# Antibody variants against a bacterial NlpC/P60 domain

The target was a bacterial NlpC/P60 domain-containing protein, possibly a single domain of it. The modelled site was a patch of loops, a little strand and a short helix, mostly toward the C-terminal end.

Target sequence: MIIMGWNARAAGNWARSHAEPGPTNNCATYVRKAIQAGGVIVMNTRNAKDYGPMLEAAGFRRISSTQPARAGDVVVIQPYAGGHAAGHMAIYDGQDWYSDFKQRDFWGGPGYRSSRPAYQMYRKN

Starting antibody Fv: VH: QVQLVQSGAEVKKPGASVKVSCKASGYTFTLYEIHWVRQAPGQGLEWVGWINFKNGRTFYAQKFRGRVTMTRDTSISTAYMELSRLRSDDTAVYYCARSDGRTSTDGFAYWGRGTLVTVSS VL: QAVLTQPPSVSGAPGQRVTISCTGSSSNIGAGTAVHWYQQLPGTAPKLLIYGNNKRPSGVPDRFSGSKSGTSASLAITGLQAEDEADYYCQSADEFSQEDVFGGGTQLTVL

Predicted structure:
Amino acid sequence: MIIMGWNARAAGNWARSHAEPGPTNNCATYVRKAIQAGGVIVMNTRNAKDYGPMLEAAGFRRISSTQPARAGDVVVIQPYAGGHAAGHMAIYDGQDWYSDFKQRDFWGGPGYRSSRPAYQMYRKN
Amino acid sequence: QVQLVQSGAEVKKPGASVKVSCKASGYTFTLYEIHWVRQAPGQGLEWVGWINFKNGRTFYAQKFRGRVTMTRDTSISTAYMELSRLRSDDTAVYYCARSDGRTSTDGFAYWGRGTLVTVSS
Amino acid sequence: QAVLTQPPSVSGAPGQRVTISCTGSSSNIGAGTAVHWYQQLPGTAPKLLIYGNNKRPSGVPDRFSGSKSGTSASLAITGLQAEDEADYYCQSADEFSQEDVFGGGTQLTVL
Repeated sequence: MIIMGWNARAAGNWARSHAEPGPTNNCATYVRKAIQAGGVIVMNTRNAKDYGPMLEAAGFRRISSTQPARAGDVVVIQPYAGGHAAGHMAIYDGQDWYSDFKQRDFWGGPGYRSSRPAYQMYRKN
Repeated sequence: QVQLVQSGAEVKKPGASVKVSCKASGYTFTLYEIHWVRQAPGQGLEWVGWINFKNGRTFYAQKFRGRVTMTRDTSISTAYMELSRLRSDDTAVYYCARSDGRTSTDGFAYWGRGTLVTVSS
Repeated sequence: QAVLTQPPSVSGAPGQRVTISCTGSSSNIGAGTAVHWYQQLPGTAPKLLIYGNNKRPSGVPDRFSGSKSGTSASLAITGLQAEDEADYYCQSADEFSQEDVFGGGTQLTVL
């Protein structure tokens, strides 16, 4: 069977079903694999913070943070002082944000929540 | 003025359930999260979980997952915490609490007076 | 046991300075999370004493101060007074468990 086009729900379902019990420092790998489960190839790069161009090349576009999140949306969050240099990324399944784990909220961790570094939302239609 | 008014003390047998309420006043209820914190007699504070009042989303501490349910009724500005399959070591004062800001980065500035739940045969 | 470690008790004479330590790990305090402190008088709900590591809510005297370094935080109380006799709790959040976490509490005795 050939899967054609973007399936945002399949991507979100993959993220939810493969989430670890807690952080494993693999957020970018998990989000990339979730997007691949939705039928889209995203080029790999080392750090989550650098995924913006990879997502755009795969047909995601930047969206305003004022838009309500929907299944398949991806956030790329920049690092904060005292945190991991790689930054963070997560995908929305329609209900929750997922990285390598099911996140408590949008920010994914208490350091991101308190620092609120720059971020960019991405969506593919 | 922000106030969190909790339901009265409860006495329960092991295996039962308890539902504690927390009525909020003095602020726009849907803008803030409510946290639940418990304290067994002579013991320290223990975080149980939280609920987002706008959308009803919850997150529970691992110790309570499968036994705790947090809900809210926005029409009466009230949060609820229900704990099931009670054990004697669930005996504690249960507090609801809220931060001063919209996120917990400001700590818990407002606390209910607590609800004593006693679990005994 | 408590995720954050505090000494079980500390004591001081009136007018003296005391400190209460709060030791966490790289997954909580060391991850850049904020530390908050609470005072709890017997039979009452906790009261926010310090938030965001070192900020005081309105009404809290400046003889209470907080600091954070590495994986640890500290509450300092200067000019110790009889009404400071209480339990003190630190609080942070843990990025691994995603939970808000408390210290085990410190009983302060004013001699």

Every structure and binding outcome described here came from computation, and nothing was measured.

Antibody residues carry H: for the heavy chain or L: for the light chain, and target residues have no prefix. Numbering is sequential along each chain and follows no antibody scheme. Each round mutated the working design, the best so far, and was compared with it.

## Round 1: L:aspartate 94 to tyrosine

L:Asp94, in CDR-L3, only grazed target Pro110. With tyrosine there, predicted binding was greatly reduced, and the mutation was dropped. No reliable binding pose emerged. So faint a contact hardly explains the loss, though the ring may have crowded the loop or changed its shape.

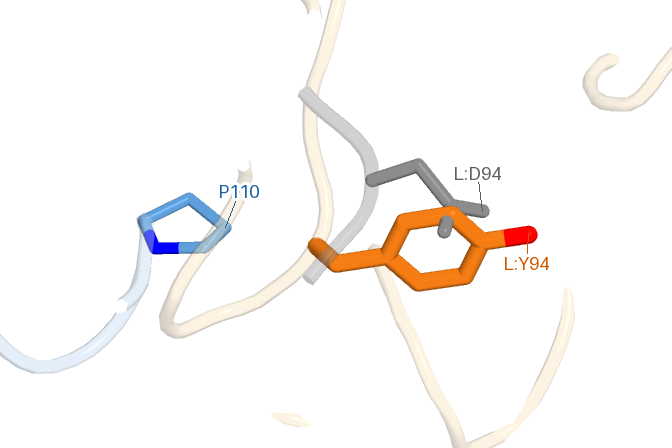
L:aspartate 94 to tyrosine near Pro110, overlaid on the earlier pose, with the old side chain gray, the new one orange and the target blue. In every panel, a dashed line is a polar contact in that particular model; only those that persist from model to model count as bonds in the text.

## Round 2: H:arginine 57 to asparagine

In CDR-H2, H:Arg57 formed a salt bridge with Asp96 and a hydrogen bond to the Gln95 backbone. The asparagine variant came out far behind in the prediction and was set aside. Its placement was uncertain, probably because short, neutral asparagine lacked the reach and charge for those contacts.

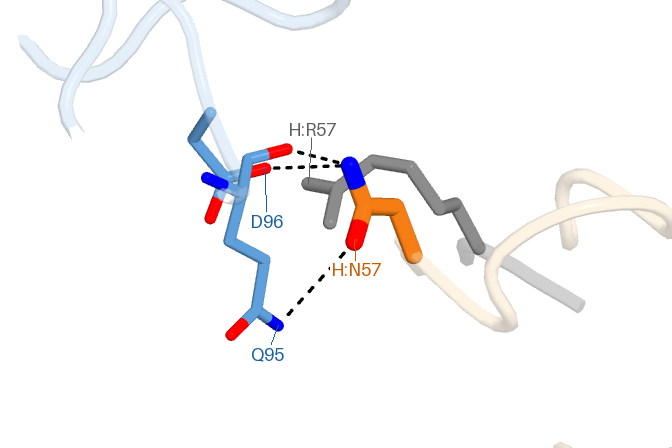
H:arginine 57 to asparagine, with target Gln95 and Asp96.

## Round 3: H:phenylalanine 59 to tyrosine, L:threonine 33 to leucine

H:Phe59 in CDR-H2 lay against Arg104, and L:Thr33 in CDR-L1 against Pro110. Mutating both gave a much poorer predicted binder, so the starting design stayed. The model found no dependable pose. Either the added hydroxyl or the bulkier leucine could have fitted badly.

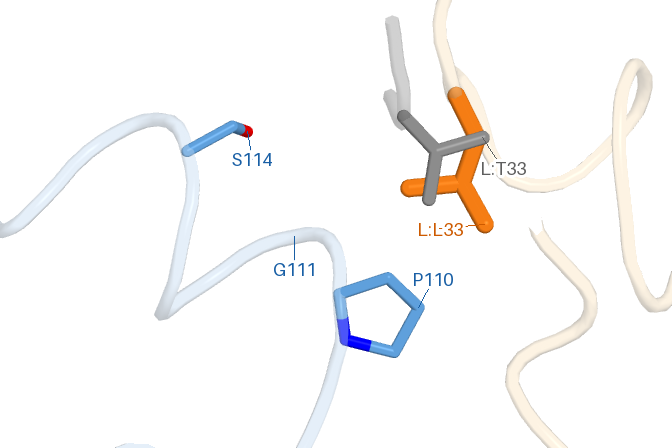
L:threonine 33 to leucine, with target Pro110, Gly111 and Ser114.

## Round 4: H:phenylalanine 59 to tryptophan, H:threonine 105 to proline

H:Phe59 rested on Arg104, while H:Thr105 in CDR-H3 touched Ser114. With tryptophan and proline in their places, predicted binding was improved, and this became the working design.

H:Trp59 spread across Lys102, Gln103 and Arg104. H:Pro105 made no steady contact, but neighbouring H:Asp106 now met Ser114. The broader ring plausibly suited those long target side chains, and proline may have stiffened its loop, but their contributions were not separated.

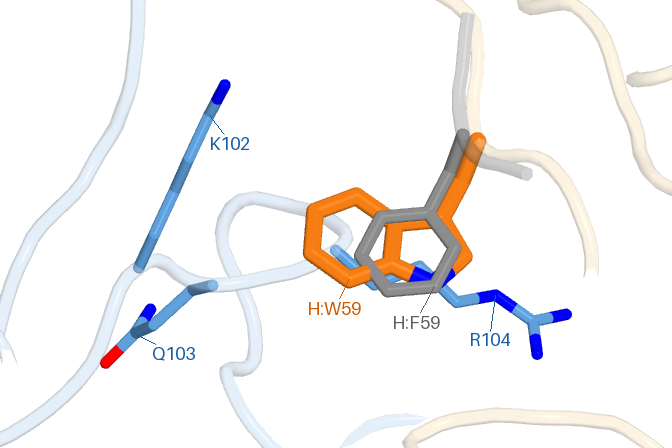
H:phenylalanine 59 to tryptophan, with target Lys102, Gln103 and Arg104.

## Round 5: H:tryptophan 59 to glutamine, L:glycine 32 to proline

H:Trp59 covered Lys102 through Arg104, and L:Gly32 in CDR-L1 brushed Tyr80, Gly82 and Gly111. This pair fell far behind in the prediction and was discarded. No convincing complex formed. Glutamine removed a broad aromatic face and proline restricted a flexible backbone, either of which might have been responsible.

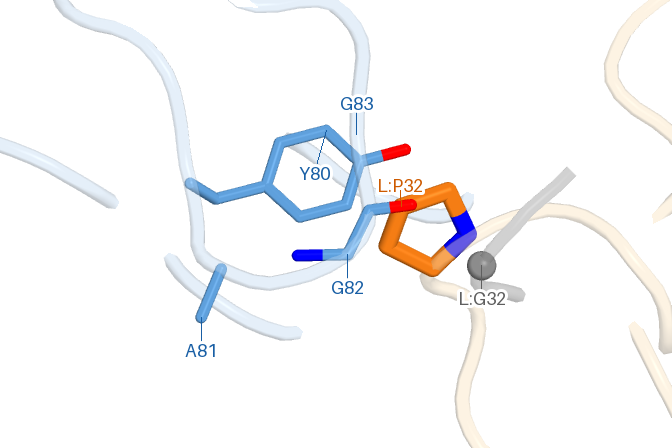
L:glycine 32 to proline, overlaid on the earlier pose beside target Tyr80 through Gly83.

## Round 6: H:leucine 31 to asparagine, H:glycine 101 to tyrosine

H:Leu31 in CDR-H1 had no stable target contact, while the backbone of H:Gly101 in CDR-H3 hydrogen-bonded to Arg116. The double mutant was a better predicted binder, and both mutations were carried forward.

Neither new residue engaged the target consistently. Elsewhere, H:Asp106 gained a hydrogen bond to Ser114, and H:Glu33 came near the like-charged Asp105. These mixed changes do not readily explain the gain, which may have come through loop shape.

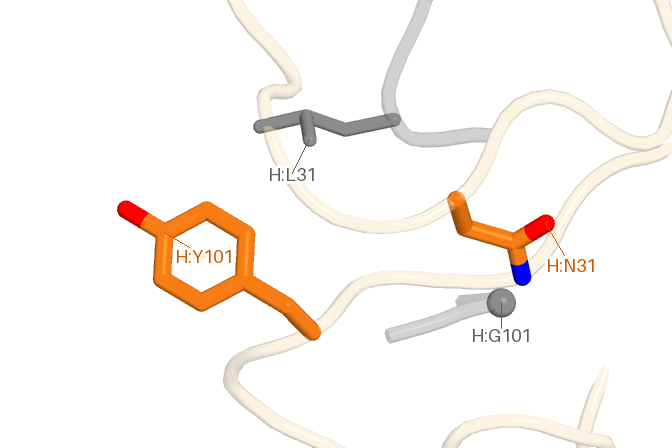
H:glycine 101 to tyrosine and H:leucine 31 to asparagine, with the old binder overlaid on the new pose.

## Round 7: L:alanine 34 to threonine, L:aspartate 100 to leucine

L:Ala34 in CDR-L1 just reached Ser114, and L:Asp100 in CDR-L3 formed a salt bridge with Arg104. Predicted binding was reduced, and neither mutation was kept.

L:Thr34 still only skimmed Ser114, while L:Leu100 had no steady contact. Arg104 paired with H:Glu33 instead and lost its packing with H:Trp47. Among other shifts, H:Trp59 left Gln103 and H:Arg57 approached the like-charged Lys102. Removing the acidic partner probably unsettled the surroundings of Arg104, although the threonine may have contributed.

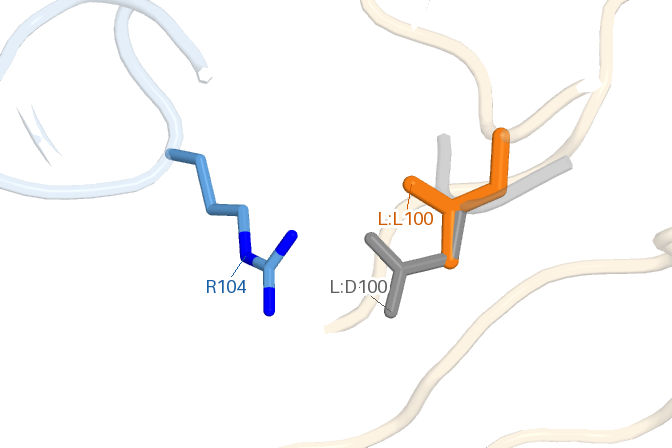
L:aspartate 100 to leucine, with target Arg104.

## Round 8: L:alanine 34 to tyrosine, L:aspartate 100 to glutamine

The same residues, one near Ser114 and the other paired with Arg104, became tyrosine and glutamine. The result was a far poorer predicted binder and was not retained. It could not be placed with confidence. Glutamine lacked the charge for a salt bridge, and tyrosine may have been too large beside Ser114.

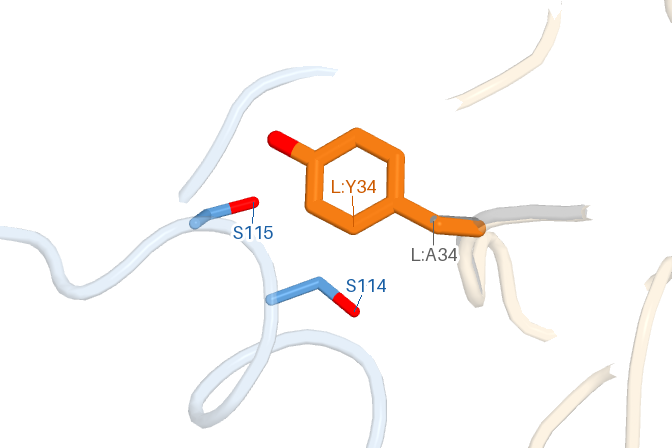
L:alanine 34 to tyrosine, overlaid on the earlier pose near target Ser114 and Ser115.

## Round 9: H:aspartate 106 to threonine, L:threonine 33 to glutamine

H:Asp106 in CDR-H3 touched and hydrogen-bonded to Ser114, while L:Thr33 sat against Pro110. Predicted binding was sharply reduced, leaving the round 6 design in place. With no trustworthy pose, the cause stayed open: a disturbed bond to Ser114, a longer side chain crowding Pro110, or both.

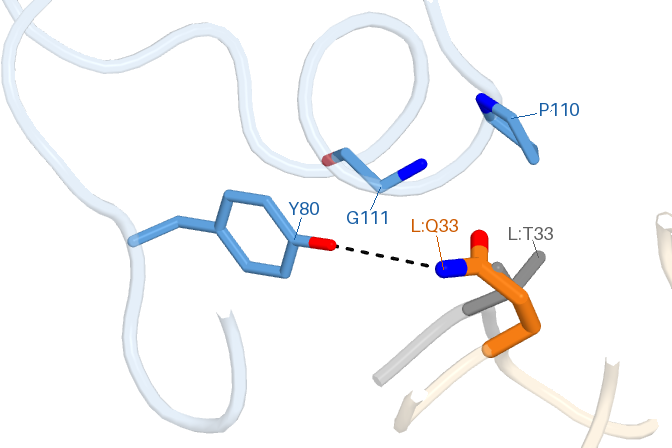
L:threonine 33 to glutamine, with target Tyr80, Pro110 and Gly111.

## Round 10: H:isoleucine 34 to methionine, H:tryptophan 59 to phenylalanine

H:Ile34 in CDR-H1 made no lasting target contact, whereas H:Trp59 spanned Lys102 through Arg104. In the prediction this variant came out far behind, and it was dropped. Its pose was unresolved. The smaller ring may have covered less, but phenylalanine had supported a pose in the starting design, so methionine may also have disturbed the antibody's own packing.

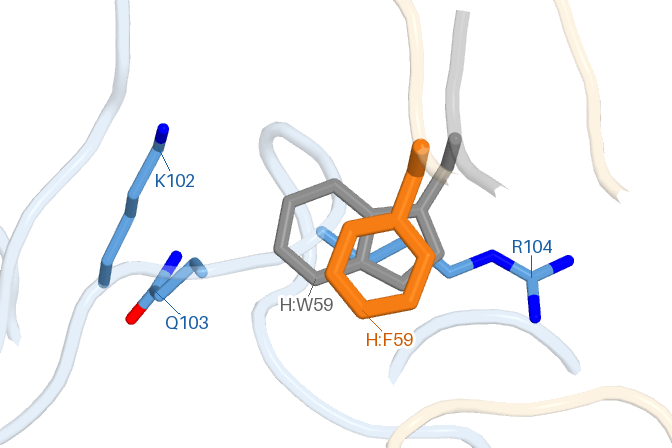
H:tryptophan 59 to phenylalanine, with target Lys102, Gln103 and Arg104.

## Round 11: L:glycine 32 to proline, L:phenylalanine 96 to isoleucine

L:Gly32 lightly touched Tyr80, Gly82 and Gly111, and L:Phe96 in CDR-L3 lay over Gly22 and Pro23. Together the mutations made a poorer predicted binder and were set aside.

L:Pro32 met Tyr80 and formed a backbone hydrogen bond with Gly111, but L:Ile96 scarcely reached Gly22 and Pro23. The L:Ala31 bond to Tyr80 disappeared, as did some CDR-H3 packing on Ser114 and Arg116. The losses apparently outweighed the gains. Because proline allowed a pose here, the glutamine looked the likelier problem in round 5.

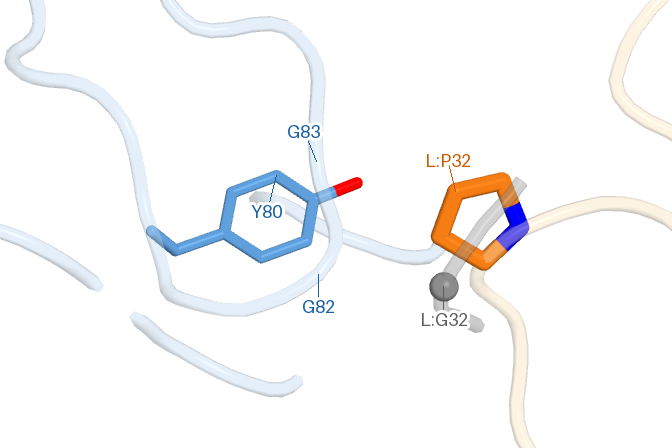
L:glycine 32 to proline, with target Tyr80, Gly82 and Gly83.

## Round 12: H:proline 105 to valine, L:alanine 34 to arginine

In the working design, H:Pro105 by now rested against Ser114 and Arg116, and L:Ala34 grazed Ser114. The variant came out behind in the prediction and was not kept.

L:Arg34 pressed against Ser114, but H:Val105 held no steady contact, and L:Ala31 lost its bond to Tyr80. Valine may have loosened CDR-H3, or arginine may have displaced CDR-L1.

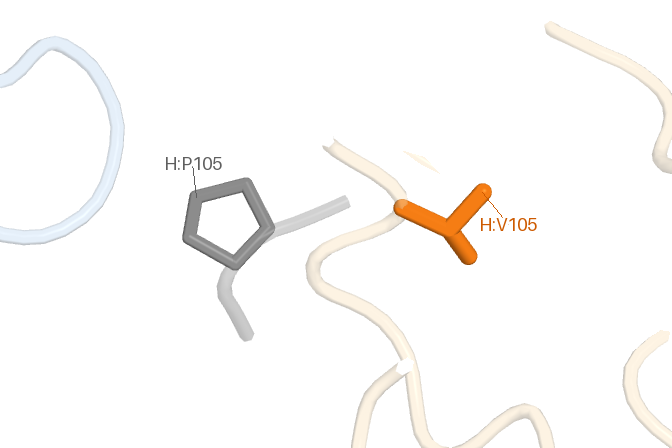
H:proline 105 to valine, with the old binder overlaid on the new pose.

## Round 13: L:threonine 33 to alanine

L:Thr33, which lay against Pro110, was shortened to alanine. Predicted binding was improved, and the variant became the working design.

L:Ala33 kept the Pro110 contact, and the L:Ala34 backbone gained a hydrogen bond to Ser114. The smaller side chain probably let CDR-L1 settle against the helix. That reading also fits the losses with leucine and glutamine here, though each came with a second mutation.

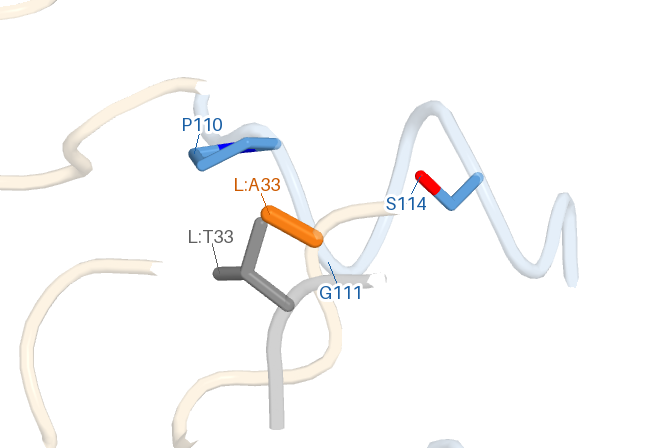
L:threonine 33 to alanine, with target Pro110, Gly111 and Ser114.

## Round 14: L:alanine 31 to asparagine, L:glutamine 98 to tryptophan

The L:Ala31 backbone in CDR-L1 hydrogen-bonded to Tyr80. L:Gln98 in CDR-L3 nestled among Phe101, Gln103 and Arg104, bonding to the backbones of Lys102 and Arg104 and, through its own backbone, to Arg104 again. The mutant was a much poorer predicted binder and was discarded. No reliable pose remained. Tryptophan probably could not reproduce glutamine's close polar fit, although the asparagine was not tested alone.

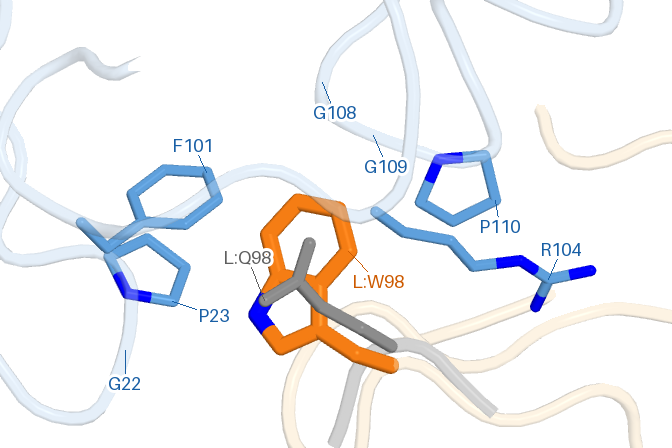
L:glutamine 98 to tryptophan, with target residues including Phe101, Arg104 and Pro110.

## Round 15: H:proline 105 to tryptophan, L:alanine 93 to tryptophan

H:Pro105 now only brushed Arg116, and L:Ala93 in CDR-L3 sat against Pro110. With tryptophan at both positions, predicted binding was greatly reduced, and the working design stood. The model gave no assured placement. A large ring may have clashed with Pro110, or the other may have reshaped CDR-H3.

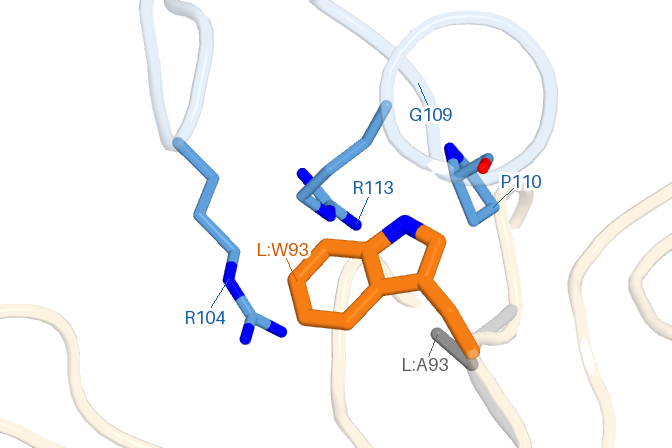
L:alanine 93 to tryptophan, overlaid on the earlier pose with target Arg104, Gly109, Pro110 and Arg113.

## The resulting design

The round 13 design was the best overall, a far better predicted binder than the start, with a confidently modelled interface. It carried H:leucine 31 to asparagine, H:phenylalanine 59 to tryptophan, H:glycine 101 to tyrosine, H:threonine 105 to proline and L:threonine 33 to alanine.

Final antibody Fv: VH: QVQLVQSGAEVKKPGASVKVSCKASGYTFTNYEIHWVRQAPGQGLEWVGWINFKNGRTWYAQKFRGRVTMTRDTSISTAYMELSRLRSDDTAVYYCARSDYRTSPDGFAYWGRGTLVTVSS VL: QAVLTQPPSVSGAPGQRVTISCTGSSSNIGAGAAVHWYQQLPGTAPKLLIYGNNKRPSGVPDRFSGSKSGTSASLAITGLQAEDEADYYCQSADEFSQEDVFGGGTQLTVL

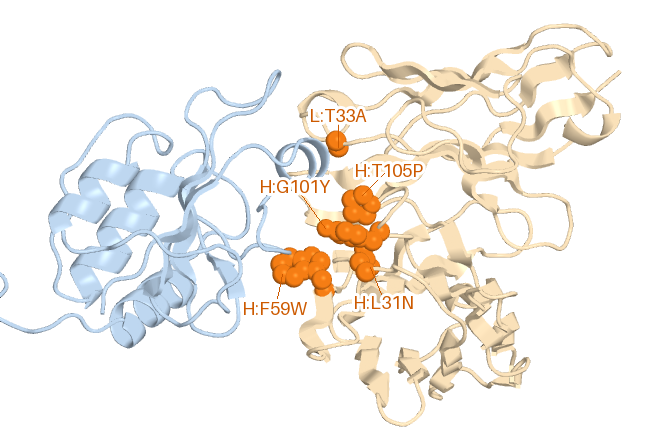
The final complex, with the target pale blue, the binder pale orange and side chains that differ from the start as orange spheres.

## What the predictions favored

The modelled interface centred on target Arg104. The predictions favored surrounding it with the aromatic faces of H:Trp47, H:Trp50 and H:Trp59, a negative charge at L:Asp100, and an amide at L:Gln98 to bond with the target backbone. They also favored the long, positive H:Arg57 opposite Asp96.

Against Pro110, small side chains were preferred, as at L:Ala33 and L:Ala93, with L:Glu95 adding contact. The CDR-L1 backbone bonded to Tyr80 and Ser114, and the L:Phe96 ring covered Pro23.

Single mutations supported alanine at L:33, arginine at H:57 and aspartate over tyrosine at L:94. The other preferences rested on paired mutations or contacts alone. With that caution, the predictions favored keeping H:Pro105 and H:Asp106, and avoiding bulk at L:33, L:34, L:93 and L:98, a neutral residue at L:100, or less aromatic surface at H:59 and L:96.